Design review of an antibody Fv against a DUF1874 domain-containing protein

A tryptophan on a β-strand was the landmark of this site on the target, a DUF1874 domain-containing protein. Around it lay a patch of nonpolar side chains, a strand bearing a lysine and an arginine, and the end of the target chain.

Target sequence: MRTFFGFGVAPSMFPGSCAIGKRELTPEQAKGVIAEGIEPCLNPSHKASIDAMQSRFGIDVAIPVKAPVVKLGFGDRLLVMGVSGLPRLEGRHEYTQAEIDGAKFDFSLWSVSEG

Starting Fv: VH: EVQLVESGGGLVQPGRSLRLSCTASGFTFSNLDMDWVRQAPGKGLEWVAEIKPSFDDYHTEYAESVKGRFTISRDDSKSIVYLQMNSLRTEDTALYYCTRRSFVITPAGTSSIMDVWGKGTTVTVSS VL: DIQMTQSPSSVSASVGDRVTITCRASQSIGSYLNWYQQKPGKAPKLLIYKASLLQSGVPSRFSGSGSGTDFTLTISSLQPEDFASYFCQQVDSHPYTFGGGTKVEME

Co-folded model of the target and the binder:
Amino acid sequence: MRTFFGFGVAPSMFPGSCAIGKRELTPEQAKGVIAEGIEPCLNPSHKASIDAMQSRFGIDVAIPVKAPVVKLGFGDRLLVMGVSGLPRLEGRHEYTQAEIDGAKFDFSLWSVSEG
Amino acid sequence: EVQLVESGGGLVQPGRSLRLSCTASGFTFSNLDMDWVRQAPGKGLEWVAEIKPSFDDYHTEYAESVKGRFTISRDDSKSIVYLQMNSLRTEDTALYYCTRRSFVITPAGTSSIMDVWGKGTTVTVSS
Amino acid sequence: DIQMTQSPSSVSASVGDRVTITCRASQSIGSYLNWYQQKPGKAPKLLIYKASLLQSGVPSRFSGSGSGTDFTLTISSLQPEDFASYFCQQVDSHPYTFGGGTKVEME
């Protein structure tokens, strides 16, 4: 069983025919999952998420130079730190600190099963 | 193949108890949320209860109409979901479905779905 | 609780007809709405999720639209196997309530 950790979920990560479970986690529960061992698939361009991961939640996970392609198999899990409440950048390269402070971050654990 | 098979329904008097079972096969039962949904004769569908996997300490949720009277539980070693129904009322008369909850992932986002259903087991509460 | 109001409660139609079923939520649910088909004596079957996306194996004559509070299921050309009851379900927040259903019957 592998557990990946990233900032999002995409259809391409999942097998074509599978059952998908999702569980919402507290930051403490997410840290517990990370402590059990994860493979980072963090997108290095997601600066607001990296900042929140490190400064708000105190999570120290290596940032890949390039986001890896993730293909989940049966029995694998994906831990996701998601964000909501950020505006579109609209030509800007960064969010302001106020925009980041106003965003909501949440954790979820996705499981992949045969069937 | 993926299957859910309910059992344990029957005719009971108001105030009595009944225990339903749902046996799952063909998928990794221990990873997925499970739900009970009921349908009164000639009526629509009513969500009854859910139970999450062991990783979430088997967290449960209940419809207000059954809270305090019904208990959902699961035995992952046997791939069975249970619904213990106490203090039954005539309005609990229904066909009870066991269903599997999964998610679909799209570029537009994710959504919860009930993608596998059993055939149901009938509970009749009558004096 | 979020109430889901379906209309009509029934519709009589013939093979080849266009059938439209509506579902209204008592508060915004975004696009978190599923549609199920239930044939007599059978369990419900998922048709559409996320308001407009077809489940695998569902014929393209079925379509869904809407967001917020108002949603529509359309069968563009009714087939004999489509005579059934149809239910919407919101999956935005617990409890995941169903609409009262719409029975599509042969005229």

All structures and binding outcomes here were computed, and none was measured. Binder residues carry HC or LC for the heavy or light chain, and unprefixed residues belong to the target. Numbering is sequential along each chain and follows no antibody scheme.

In the starting model, CDR-H3 laid HC Phe103, HC Ile105 and HC Thr110 against Trp110, with HC Phe103 also pairing its backbone with that of Ile20. CDR-H2 met Arg23, and CDR-H1 reached Ala19 and Ser113. Each candidate was made from the best design so far, the incumbent, and compared with it.

Given HC p.Arg100His/p.Ser102Trp/p.Thr110Phe, binding was predicted to drop sharply. HC Arg100 had hydrogen-bonded to the backbone of Gly115, HC Ser102 had done so to the backbone of Ile20, and HC Thr110 had rested on Trp110. The candidate could not be placed reliably, so its contacts were unknown. Histidine lacks arginine's reach, and the new aromatic rings may have crowded the loop, but these effects could not be separated.

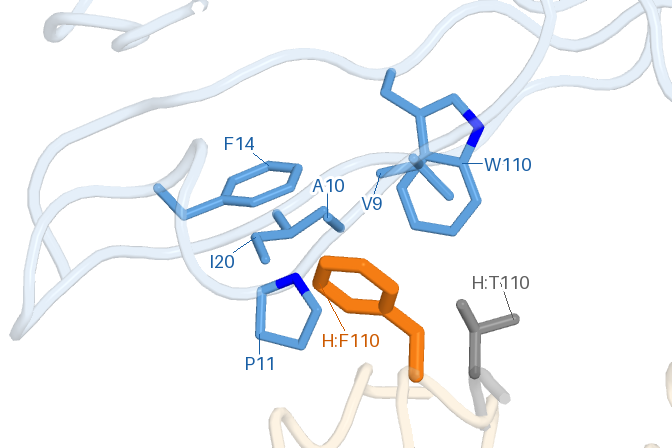
HC p.Thr110Phe near target Pro11, Phe14 and Trp110, with the old side chain in gray, the new one in orange and target residues in blue. Only one of the repeated predictions is pictured each time, with dashes for its possible hydrogen bonds; the description keeps to bonds found in a majority of the models.

For HC p.Thr28Leu/p.Asp56Trp/p.Arg100Pro, predicted affinity was far lower than the incumbent's. HC Thr28 had only grazed Ser113 and Glu114, whereas HC Asp56 had formed a salt bridge with Arg23. No dependable binding geometry emerged. Tryptophan cannot supply the negative charge for that bridge, and proline restricts the backbone while lacking the donor groups that reached Gly115, so either change could have been costly.

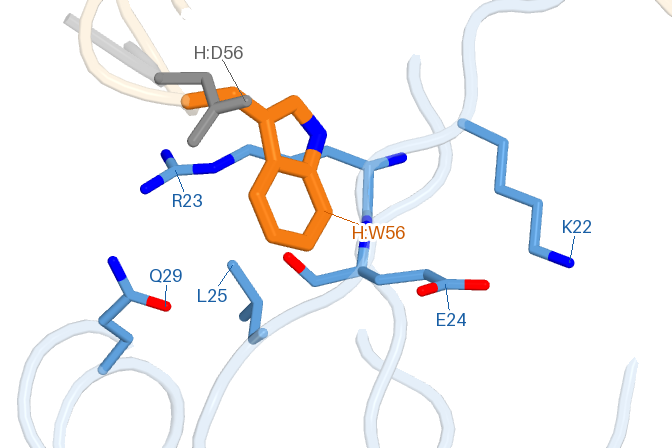
HC p.Asp56Trp, overlaid on the earlier design's pose, beside target Lys22, Arg23 and Glu24.

One would expect HC p.Phe27Arg/p.Asp56Trp/p.Arg100Asn to bind much more weakly than the incumbent. HC Phe27 had made only glancing contact with Glu114 and Gly115, and the new complex was too uncertain to interpret. This candidate also removed the acidic partner of Arg23 and the arginine that reached Gly115. Asparagine can donate a hydrogen bond, but it may have been too short to do so here.

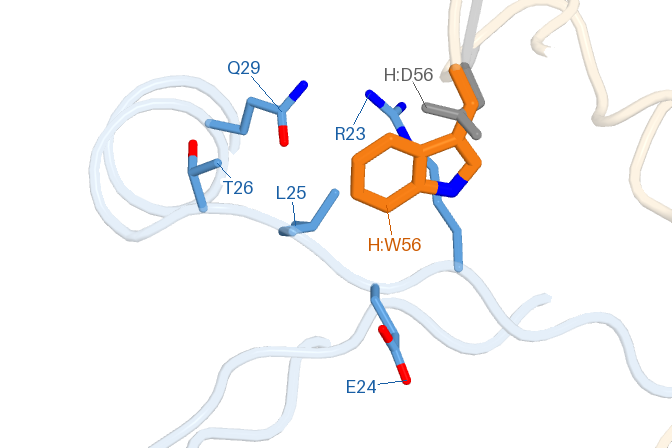
HC p.Asp56Trp, placed in the earlier design's pose, with target Arg23, Leu25, Thr26 and Gln29.

HC p.Leu32Ser/p.Phe55Tyr/p.Ile105Val left the Fv a far weaker predicted binder. HC Leu32 had leaned on Ala19, and HC Phe55 on Arg23 and Leu109. HC Ile105 had occupied the nonpolar patch formed by Val9, Ala10, Pro11, Phe14, Ile20 and Trp110. Each change made its side chain smaller or more polar, which may have eroded hydrophobic packing, although there was no trustworthy structure to check. The starting design remained the incumbent.

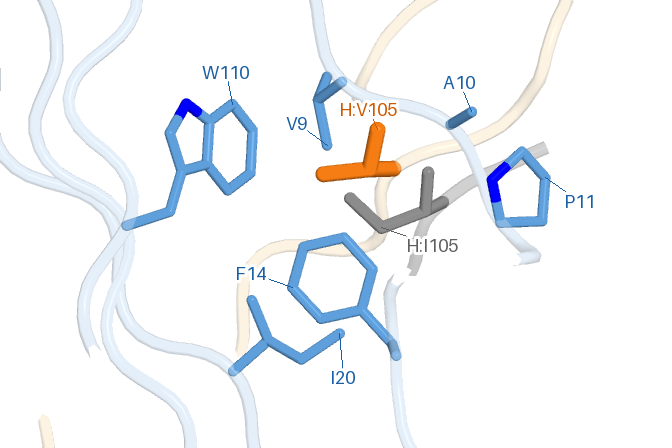
HC p.Ile105Val, overlaid on the earlier design's pose, among target Val9, Phe14, Ile20 and Trp110.

HC p.Asn31Ile was, by prediction, a probable improvement. The asparagine in CDR-H1 had hydrogen-bonded to Ser113, while the isoleucine lay along Ser111, Val112 and Ser113. HC Thr28 also gained hydrogen bonds to Ser113, including one through backbone. The likely benefit was that a branched nonpolar side chain covered more of the strand while Ser113 still had a polar partner. The change was carried forward.

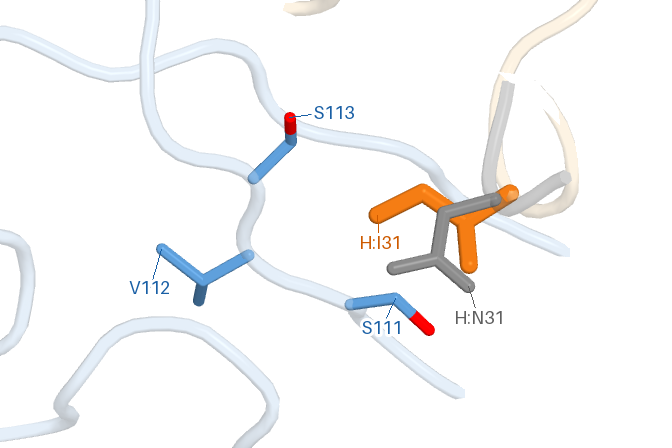
HC p.Asn31Ile beside target Ser111, Val112 and Ser113.

With HC p.Ile105Asp, modelled binding fell steeply. The isoleucine had been seated in the nonpolar patch beside Trp110, and with aspartate the Fv found no convincing placement. Because the change came alone, the loss could be assigned to this position. Burying a carboxylate among hydrophobic groups would strip away its water with little in return, which was the most plausible cause.

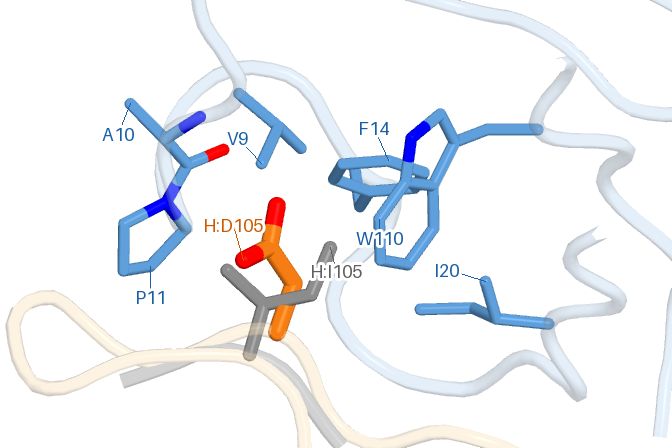
HC p.Ile105Asp, placed in the earlier design's pose, among target Val9, Pro11, Phe14 and Trp110.

Candidate HC p.Ile105Val/p.Thr106Ser/p.Pro107Asp had a higher computed affinity than the incumbent. HC Val105 held the same patch except for Ile20. HC Ser106 brushed Pro11 as the threonine had, and HC Asp107 only skimmed Pro11 where the proline had packed against it. Elsewhere, HC Asp56 lost its packing against Arg23.

These contacts did not explain the gain, though removing a proline may have let the loop settle differently. The result did show that valine was acceptable at HC position 105, which shifted suspicion for the earlier loss toward HC p.Leu32Ser or HC p.Phe55Tyr. All three new changes were kept.

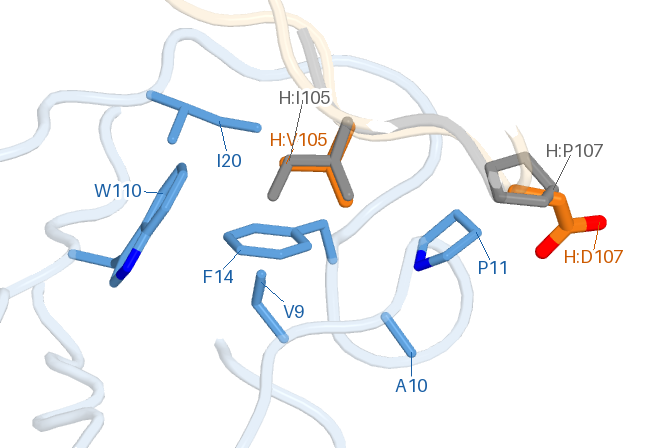
HC p.Ile105Val/p.Pro107Asp with target Ala10, Pro11, Phe14 and Trp110.

HC p.Leu32Phe/p.Phe103Tyr with LC p.Tyr96Trp was expected to bind more tightly than the incumbent. Where HC Leu32 had reached Ala19, HC Phe32 spread over Ala19, Ile20, Gly21 and Ser113. HC Tyr103 kept the backbone pairing with Ile20 and the packing against Ile20, Lys22 and Trp110, and picked up Gly21. Neither residue at LC position 96 made lasting contact with the target.

Alanine and glycine leave a fairly flat strand surface, which plausibly suited a broad ring at HC position 32, although no single change could claim the gain. It came despite the loss of a backbone hydrogen bond between HC Ile31 and Arg23, and of the bond from HC Ser102 to Ile20. This candidate became the incumbent.

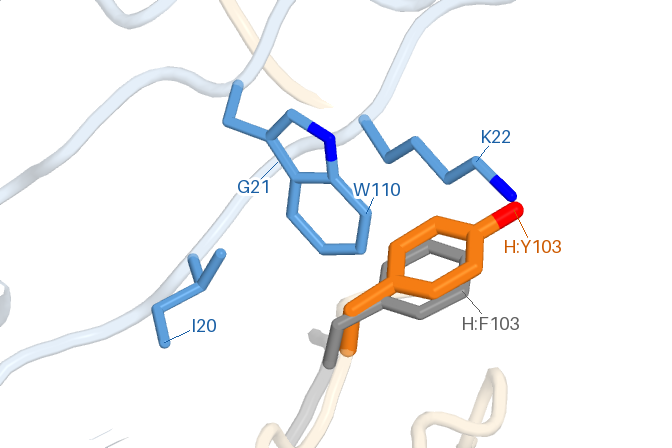
HC p.Phe103Tyr against target Ile20, Gly21, Lys22 and Trp110.

HC p.Gly26Ala/p.Phe55Trp/p.Arg100Leu made the Fv a much weaker binder in the prediction. HC Gly26 had sat at the fringe of Glu114 and Gly115, and HC Phe55 had lain against Arg23, Val33 and Leu109. The model gave no reliable view of their replacements. Leucine could not reproduce the hydrogen bond from HC Arg100 to Gly115, but the bulk of tryptophan or the loss of a flexible glycine might also have contributed.

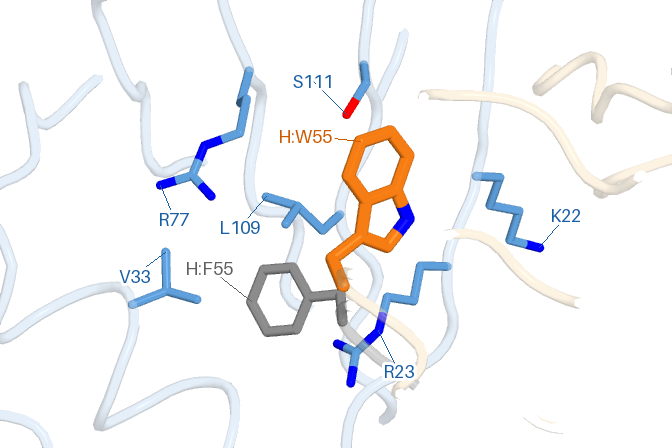
HC p.Phe55Trp, overlaid on the earlier design's pose, near target Arg23, Val33 and Leu109.

HC p.Phe32Gly was computed to be a probable impairment, and a large one. It removed the entire side chain that had covered Ala19 through Gly21 and Ser113, and the complex no longer took a well-defined arrangement. Lost packing was the simplest explanation, perhaps compounded by a more flexible CDR-H1. HC Phe32 was retained.

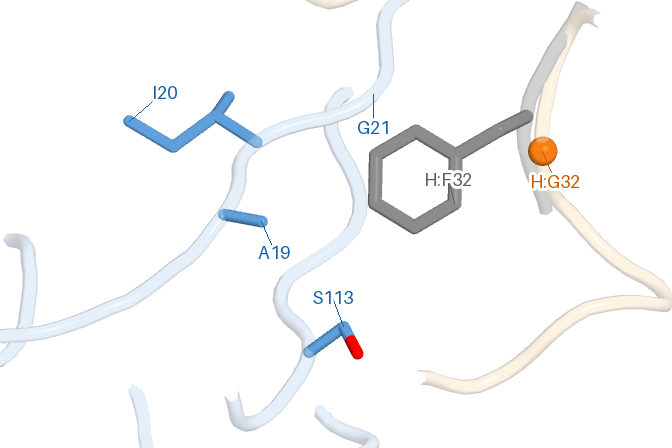
HC p.Phe32Gly, placed in the earlier design's pose, with target Ala19, Ile20, Gly21 and Ser113.

Given HC p.Pro53Val/p.Phe55Glu and LC p.Asp92Tyr, predicted binding rose. HC Val53 packed against Arg23, whereas the proline had made no consistent target contact. HC Glu55 gave up the ring's contacts with Val33 and Leu109, stayed against Arg23 and made a backbone hydrogen bond to it. An acidic side chain may have suited the arginine's positive charge, although the model showed no salt bridge from the glutamate. LC position 92 had no stable target contact before or after. All three changes passed into the incumbent.

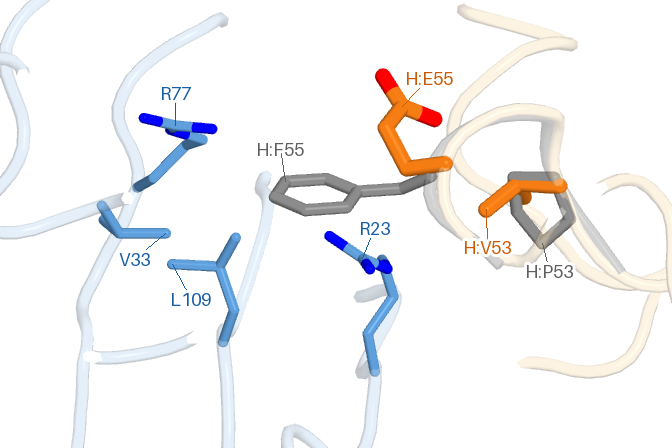
HC p.Pro53Val/p.Phe55Glu with target Arg23, Val33, Arg77 and Leu109.

For HC p.Phe32Leu/p.Val53Ile/p.Ile113Val, modelled affinity was similar to the incumbent's. HC Leu32 only grazed the stretch from Ala19 to Gly21 that the ring had covered. HC Ile53 met Arg23 as valine had, and HC position 113 still made no regular contact. HC Tyr103 lost Gly21, and HC Val105 lost a contact with Ile20 that it had by then recovered. The hydrogen bond from HC Ser102 to Ile20 returned, perhaps offsetting the thinner packing. The changes were not adopted.

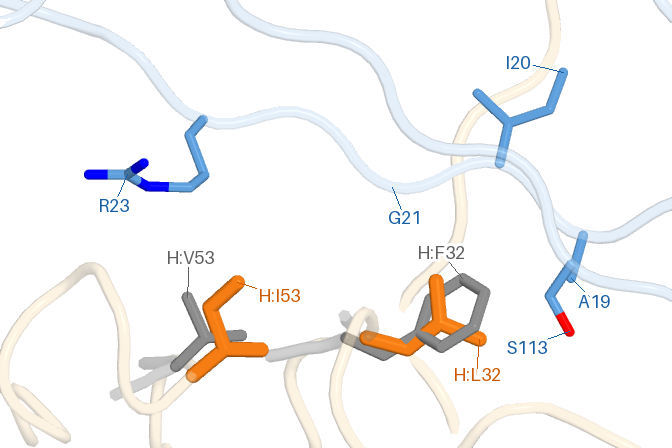
HC p.Phe32Leu/p.Val53Ile beside target Ala19, Ile20, Gly21 and Arg23.

One would expect HC p.Asp33Glu/p.Glu55Phe with LC p.His94Ser to bind more weakly than the incumbent. The restored HC Phe55 touched Arg23, Leu25 and Gln29 but lacked the backbone hydrogen bond to Arg23, and HC Asp56 stopped packing against that arginine. HC Glu33 gained a marginal contact with Lys22, while LC position 94 remained without a steady partner. The result suggested that polar engagement of Arg23 mattered more than aromatic coverage nearby, though the reversion was not tested alone. The incumbent stood.

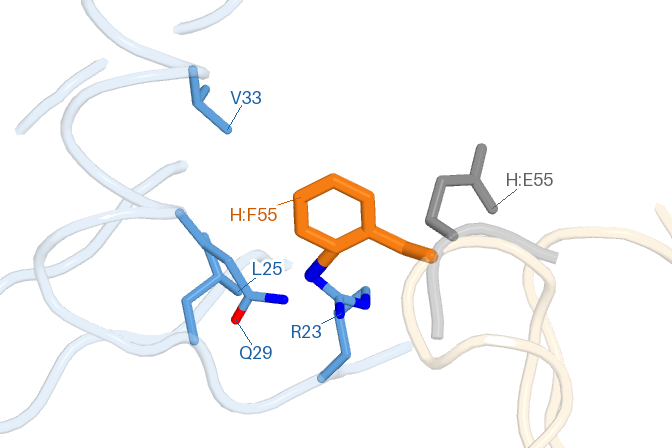
HC p.Glu55Phe near target Arg23, Leu25, Gln29 and Val33.

HC p.Asp107Glu left the Fv an about equally good predicted binder. In the incumbent, HC Asp107 had come to pack against Pro11, and the glutamate did the same. With charge and partner unchanged, the extra methylene apparently added little, and the aspartate stayed.

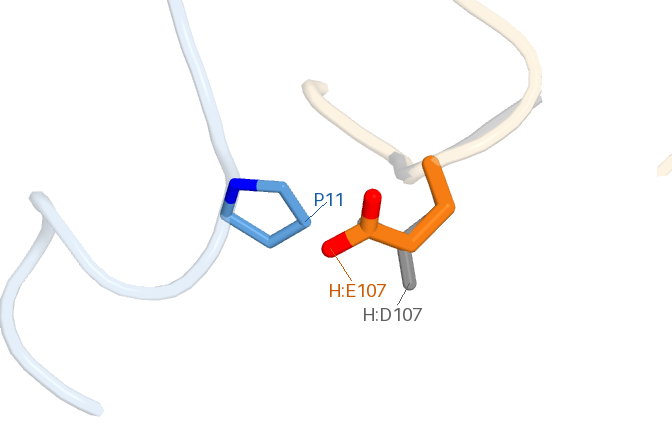
HC p.Asp107Glu beside target Pro11.

The best design overall carried HC p.Asn31Ile/p.Leu32Phe/p.Pro53Val/p.Phe55Glu/p.Phe103Tyr/p.Ile105Val/p.Thr106Ser/p.Pro107Asp and LC p.Asp92Tyr/p.Tyr96Trp. It was predicted to bind far better than the starting Fv, and its interface was modelled with confidence.

Final Fv: VH: EVQLVESGGGLVQPGRSLRLSCTASGFTFSIFDMDWVRQAPGKGLEWVAEIKVSEDDYHTEYAESVKGRFTISRDDSKSIVYLQMNSLRTEDTALYYCTRRSYVVSDAGTSSIMDVWGKGTTVTVSS VL: DIQMTQSPSSVSASVGDRVTITCRASQSIGSYLNWYQQKPGKAPKLLIYKASLLQSGVPSRFSGSGSGTDFTLTISSLQPEDFASYFCQQVYSHPWTFGGGTKVEME

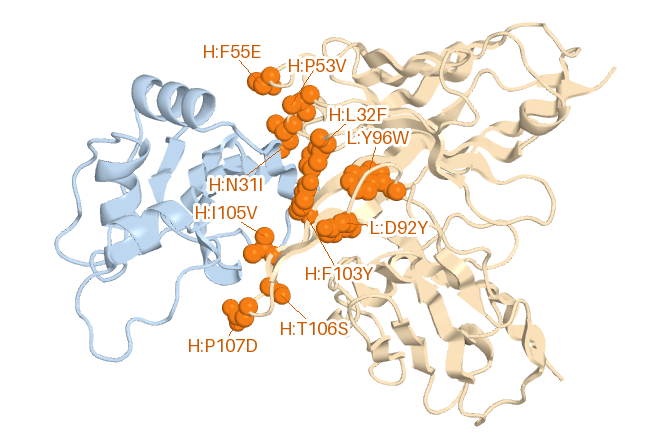
The whole final complex, with the target in pale blue, the binder in pale orange and side chains that differ from the start as orange spheres.

The predictions favored a heavy-chain interface that was hydrophobic around Trp110 and acidic around Arg23. Near Trp110, that meant valine or isoleucine at HC position 105 and an aromatic residue at HC position 103 with its backbone paired to Ile20. Along the strands, they favored isoleucine at HC position 31, with HC Thr28 bonding to Ser113, and a large nonpolar side chain at HC position 32, where phenylalanine covered the most surface and leucine was tolerated. At Arg23, the preferred combination was HC Val53, HC Glu55 and the salt-bridging HC Asp56. HC position 107 accepted either acidic residue, and the light-chain changes had no demonstrated role of their own.

The clearest things to avoid were aspartate at HC position 105 and glycine at HC position 32, each enough alone to cause a large predicted loss. Every candidate that replaced HC Arg100 or HC Asp56 also fared far worse, though always alongside other changes. With that caveat, the predictions favored preserving the arginine's hydrogen bond to Gly115 and the aspartate's salt bridge to Arg23.